The target was a bacterial alpha-N-acetylgalactosaminidase.

Target sequence: MDRVRVAVVGLGFGGEFVPIYRAWDSTECVAVCRRDRDKLNRFADEFGIPKRYADYREMLKDPDIDAVHINSDLESHAWMAIEALKAGKHVASTVTMAMTMEECEEIVRLEHETGKVYMMMETAVYTREFLYFKKLCDEGKIGRLQFVRGSHQQNMSLPGWPSYWYGLPPMWYPTHAIAPLSEILRRPVKRVRCLGSGRIRDEYQVRYGSPFAAESAQLEFLNSDVAGEATRTLFDTIRQYRESFDFYGTEGSFEWEQLAGEHPVLFTGFEDATRVRVPDTDHMLPPQIAKFSLEHQIIDDQHVSFIQGSGHGGSHPHMVHEWISAILEGRPAHVSARVAANWTVAGLLAHESAMLGGEVLDMPDWALF

Starting binder sequence: MFELLREAKNNPKALKRILFGLELIDPNDPEDHEPDLPPGTIAGLTPEQREEAIELAKRLIAQVEAQQ

Structure prediction before any mutation:
Amino acid sequence: MDRVRVAVVGLGFGGEFVPIYRAWDSTECVAVCRRDRDKLNRFADEFGIPKRYADYREMLKDPDIDAVHINSDLESHAWMAIEALKAGKHVASTVTMAMTMEECEEIVRLEHETGKVYMMMETAVYTREFLYFKKLCDEGKIGRLQFVRGSHQQNMSLPGWPSYWYGLPPMWYPTHAIAPLSEILRRPVKRVRCLGSGRIRDEYQVRYGSPFAAESAQLEFLNSDVAGEATRTLFDTIRQYRESFDFYGTEGSFEWEQLAGEHPVLFTGFEDATRVRVPDTDHMLPPQIAKFSLEHQIIDDQHVSFIQGSGHGGSHPHMVHEWISAILEGRPAHVSARVAANWTVAGLLAHESAMLGGEVLDMPDWALF
Amino acid sequence: MFELLREAKNNPKALKRILFGLELIDPNDPEDHEPDLPPGTIAGLTPEQREEAIELAKRLIAQVEAQQ
């Protein structure tokens, strides 16, 4: 196999990926899928997509599709991934992997049984800032990490969000805050404890039973002395959207910027702090898709982001590159089903801990990598 | 979004692609919406802001095409 034939499912956010698959010689966007036929046809016509499906299960019967990239609603990620794996397709899924532990476990089992490549497309471990910090660690500039902290802040009380967000336990959407901590340590989460904070409106508590506006977890990692903190803030807070990490080491520390455009800070001595203009990561990518990683957006008819501008810190082509390379090389992806399950289940257990007043909970063995 | 439109103001193909996204994506349709999007994207627009962005995109397209 020297070219992967991809179907993109969900064409809101998923529309950001279609130009990437069209641009790279190792891929073809052979199909797109969504239920609304008028919108489906408009999208497929605009991008010249050969096949269009309104029914996901009918699409999975198509032998000309090798791989499926799922960008649908949160509640459908797991069953769509399960059915695609059972149909003999490779899977990429936007975050989060699943809403239940049982679904996470099923996907881990199916990845093993089918030998297909599953990847959770976690943007936070492919951003310019994160890749830059990872390079600093590799160069010895940070020394030994002592403490890792992450937060992801978004106000889902603003209008225009689908109803499944109403009252969602914040740690049921955990991986943007947890994944970089586990990734930089190269260790799975082993143990969690979490407190819930704030209180949302009573009518928003009906769907999931969670009163919390935010949840803040303490994390222990397997075979590591380093502890972490991860906070997910979802409701009723006045703060700009923020994905942010603070990493503290014996030779250096690095803190994400407070506001867009301020640049992160590198600390290399007691009185040595420097704002760092983080470089683009395009040199790490195949030339055909490198432009999709650039901080300064290229305005053309194949590149224009019509949803997110710079594509989550330039991460989109990196995730595509890793997933497709894993398929072509016959290896697990970087964020395999087991890795994805670790980060997702950590959040599910964190919410359970918060509902129990902060009880310490262990990760199940099948979710360790 | 409004910054993206201003950056594209002299590129009618880009403006038409942005308008296509604005008209195609329904923030109330769960299938079309990725909820973890930054403010100022299509998903982060109120219905009123989305209408304003559509109107601006159409006006910019008309201005560019009238100058040709």

Every structure and binding outcome described here was computed rather than measured.

As a result of Phe20Ala + Glu23Tyr, predicted affinity fell below that of the starting binder, which remained the parent. In the binder's second helix, Phe20 had rested against target Arg42, Phe43 and Glu46, while Glu23 had formed a salt bridge with target Arg42. The new design could not be placed reliably on the target. Losing the ring, the charge or both may have been responsible.

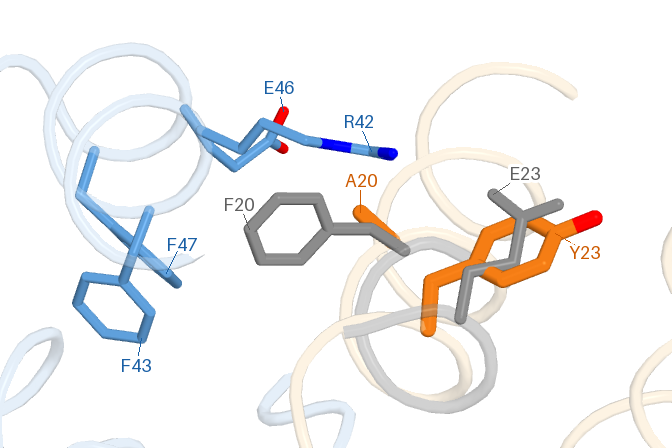
Phe20Ala + Glu23Tyr near target Arg42, Phe43 and Glu46, with old side chains gray, new ones orange and target residues blue. The close-ups each come from a single predicted structure, whose polar contacts are dashed; a bond that most other predictions lack is treated as absent in the text.

When it came to Phe20Leu, predicted binding stayed about where it was, and the parent was kept. Leucine still met target Arg42 and Glu46 but no longer reached Phe43, suggesting that an aromatic ring was not essential here.

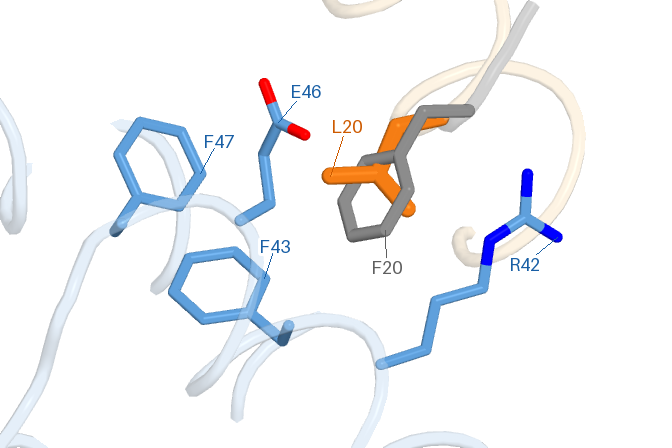
Phe20Leu beside target Arg42, Phe43 and Glu46.

With Phe20Ile, the modelled association seemed to hold. Isoleucine retained only the contact with target Glu46, while binder Glu31 gained a salt bridge to target Arg34 and binder His33 a hydrogen bond to target Trp165. These gains may have offset the reduced packing. Phe20 stayed in the parent.

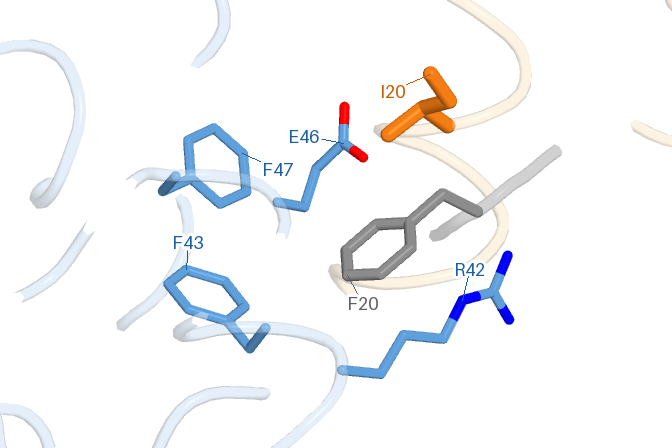
Phe20Ile beside target Arg42, Phe43 and Glu46.

Leu37Arg, compared with the parent, produced tighter predicted binding and was carried forward. In the binder's long loop, leucine had touched target Ile307, whereas arginine lay against target Trp161, plausibly because its flat, positively charged end suits an aromatic ring. Binder Glu31 also gained a salt bridge to target Arg34, and binder Asp36 a hydrogen bond to target His312, although binder Ile42 left target Phe306.

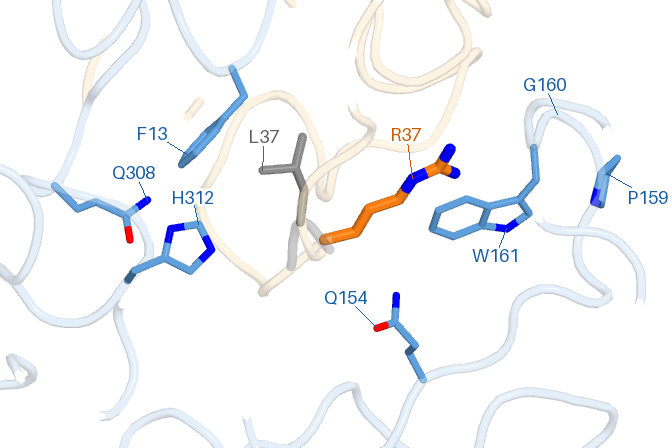
Leu37Arg near target Gly160, Trp161 and His312.

The binder with Asn28Arg was expected to bind about as avidly as the parent. Both side chains at this loop position touched target Gly160, so the added length and charge apparently found no new partner. The change was not kept.

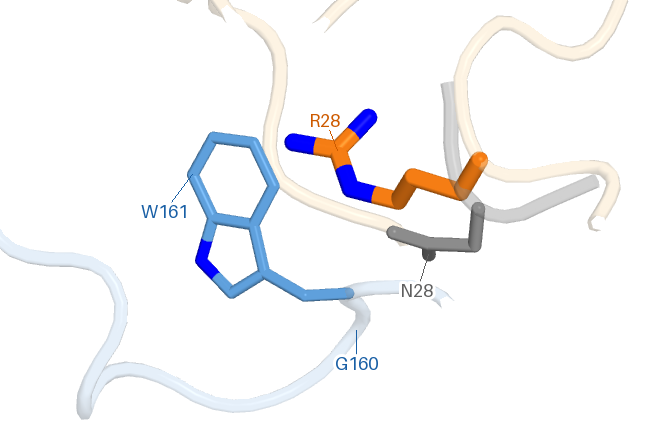
Asn28Arg beside target Gly160 and Trp161.

As a result of Arg17Met + Asp32Ile, computed affinity declined, and both changes were dropped. Arg17, in the binder's second helix, had made a salt bridge with target Glu46 and a hydrogen bond to the target's Asp301 backbone. Methionine offered only packing, against target Glu46 and Phe306. In the binder's loop, Asp32 had paired with target Arg34 and hydrogen-bonded to target Gly12 and Tyr164, whereas isoleucine merely touched target Leu11, Gly12 and Arg34. Both changes removed polar interactions, so neither could be singled out.

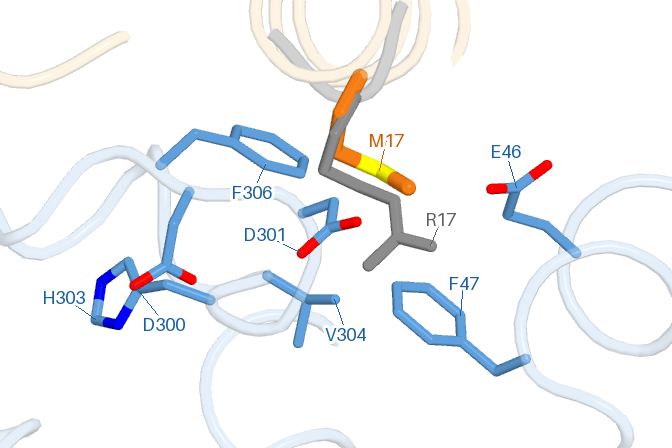
Arg17Met among target Glu46, Asp301 and Phe306.

With Arg17Glu, the modelled association seemed to deteriorate, so arginine stayed. Glutamate kept contact with target Val304 but lost Glu46, Phe47 and Asp301. Made alone, this change supported a role for binder Arg17, probably because the acidic target patch suits a positive hydrogen-bond donor and repels another acid.

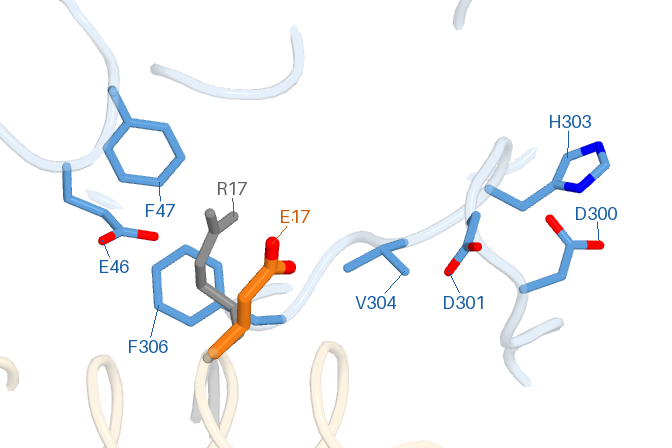
Arg17Glu among target Glu46, Asp301 and Val304.

Glu34Phe, set against the parent, produced tighter predicted binding and was adopted. The binder's loop glutamate had only grazed target Trp161, whereas phenylalanine settled against target Gly12, Phe13 and Ile307, a nonpolar surface likely to suit a large ring. Neighbouring binder His33 gained a backbone hydrogen bond with target Phe13, and the backbone of binder Leu24 bonded to target Lys39. These gains apparently outweighed the hydrogen bonds that binder Asp36 lost with target Tyr173 and His176.

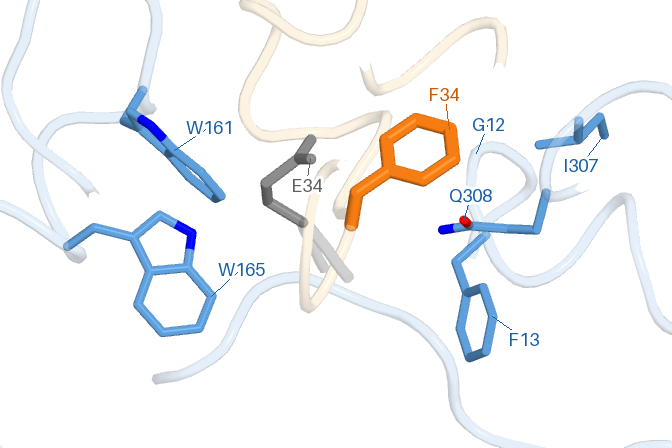
Glu34Phe among target Gly12, Phe13, Trp161 and Ile307.

The binder with Phe34Arg was expected to bind far less avidly than the parent and was discarded. Arginine left the nonpolar patch for target Trp161 and Pro162, making hydrogen bonds with target Gly160 and Trp165. The backbone bonds just gained by binder His33 and Leu24 disappeared, as did a salt bridge between binder Asp32 and target Lys39. The ring therefore appeared to hold the surrounding loop in position.

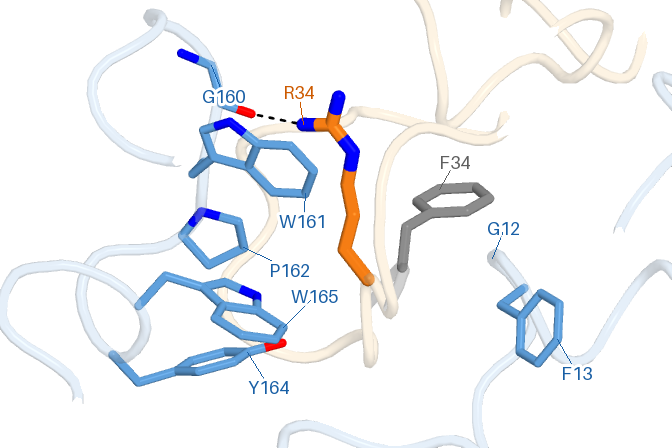
Phe34Arg among target Phe13, Gly160, Trp161 and Pro162.

As a result of Glu7Leu + Ile25Asn, predicted affinity dropped, and the parent stood. In the binder's first helix, Glu7 had only brushed target His296 and Ile299, and leucine found no lasting contact. In the loop, binder Ile25 had leaned on target Ile307, while the polar asparagine just skimmed target Leu11 and Gly12. Binder Phe34 also lost target Ile307. Disrupted packing there was a plausible cause, though neither change was tried alone.

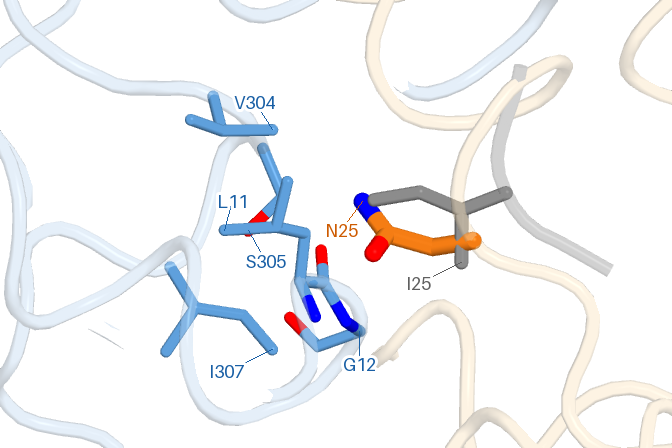
Ile25Asn near target Leu11, Gly12 and Ile307.

When it came to Ile18Leu + Pro38Met, computed binding got better, and this design became the parent. In the binder's second helix, Leu18 kept isoleucine's contact with target Phe306 and added Val304. In the loop, Pro38 had touched target Gln308, whereas the longer, flexible methionine reached target Tyr241 and His312, with which binder Asp36 lost some contact. Either change, or both, could have helped through better hydrophobic packing.

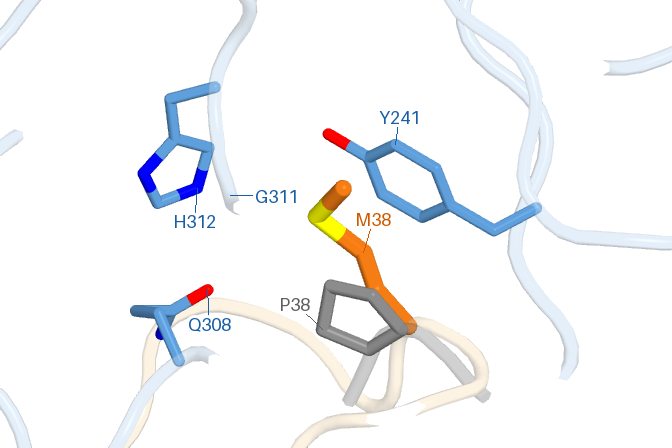
Pro38Met among target Tyr241, Gln308 and His312.

With Asn28Ile, the modelled association seemed to deteriorate sharply, and asparagine was retained. Isoleucine still touched target Gly160, so the local contact did not explain the drop. Elsewhere, binder Ala14, Pro30 and His33 lost target Asp300, Pro162 and Leu74, respectively. Since arginine had been tolerated in an earlier parent, isoleucine's branching close to the backbone may have distorted the loop.

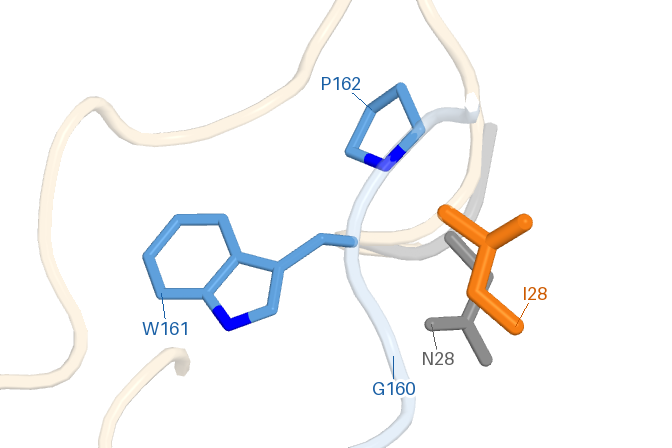
Asn28Ile beside target Gly160, Trp161 and Pro162.

Ala8Gly, compared with the parent, produced much looser predicted binding and was not kept. Both residues, in the binder's first helix, scarcely met target Ile299, so direct contact offered no explanation. Glycine may have destabilized the helix, with effects at a distance: binder Pro30 left target Pro162, and binder Pro35 lost its backbone hydrogen bond to target Tyr173.

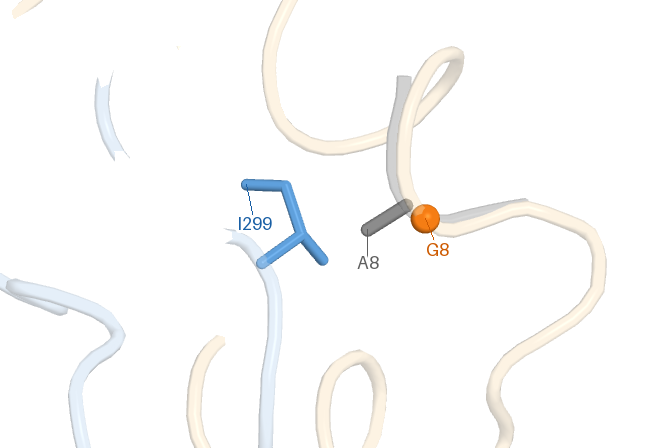
Ala8Gly beside target Ile299.

The binder with Phe34Val was expected to bind far less avidly than the parent, so phenylalanine remained. Like arginine, valine abandoned target Gly12, Phe13 and Ile307 for Trp161 and Pro162. Binder His33 lost its packing against target Leu74 and Trp165, and binder Pro35 its bond to target Tyr173. Hydrophobicity alone seemed insufficient without the ring's size and shape.

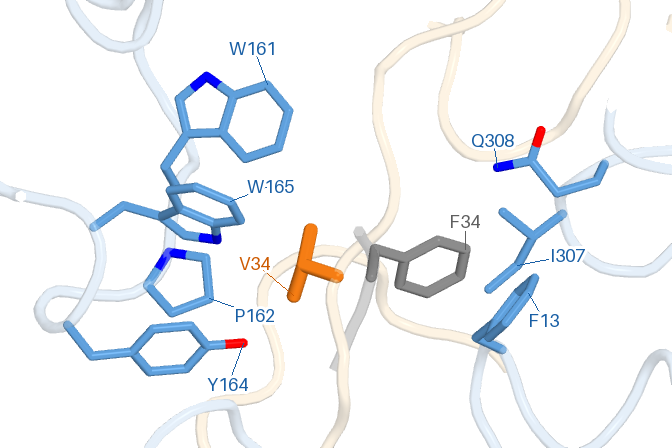
Phe34Val among target Phe13, Trp161, Pro162 and Ile307.

The best design overall carried Ile18Leu + Glu34Phe + Leu37Arg + Pro38Met. It was predicted to bind far better than the starting binder, and its interface was modelled with confidence.

Final binder sequence: MFELLREAKNNPKALKRLLFGLELIDPNDPEDHFPDRMPGTIAGLTPEQREEAIELAKRLIAQVEAQQ

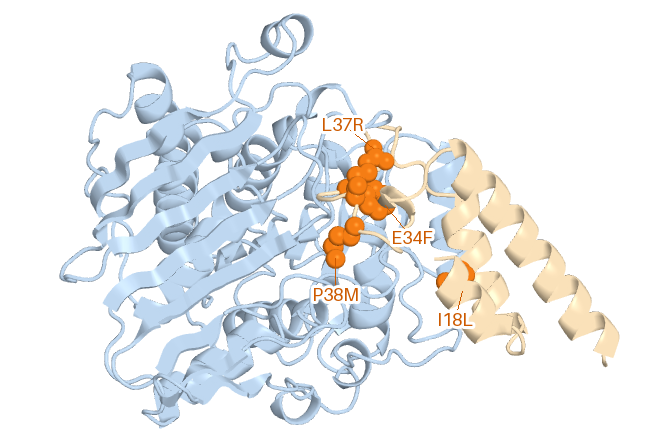
The whole final complex, with the target pale blue, the binder pale orange and the side chains changed from the start as orange spheres.

The predictions favored a binder that engaged this target through its second helix and long loop. On the helix, they favored positively charged Arg17 facing target Glu46 and Asp301, and a sizeable hydrophobic residue at position 20, where phenylalanine, leucine and isoleucine fared similarly. In the loop, they favored aromatic Phe34 against target Gly12, Phe13 and Ile307, and long, cationic Arg37 against target Trp161. Support for the binder's hydrophobic Leu18, Ile25 and Met38, and for its acidic Asp32 facing target Arg34 and Lys39, came only from paired changes and was less certain. The predictions argued against an acid at binder position 17, a charged or small side chain at 34, isoleucine at 28 and glycine at 8. The last two suggested that preserving the binder's own shape mattered even where it made little contact with the target.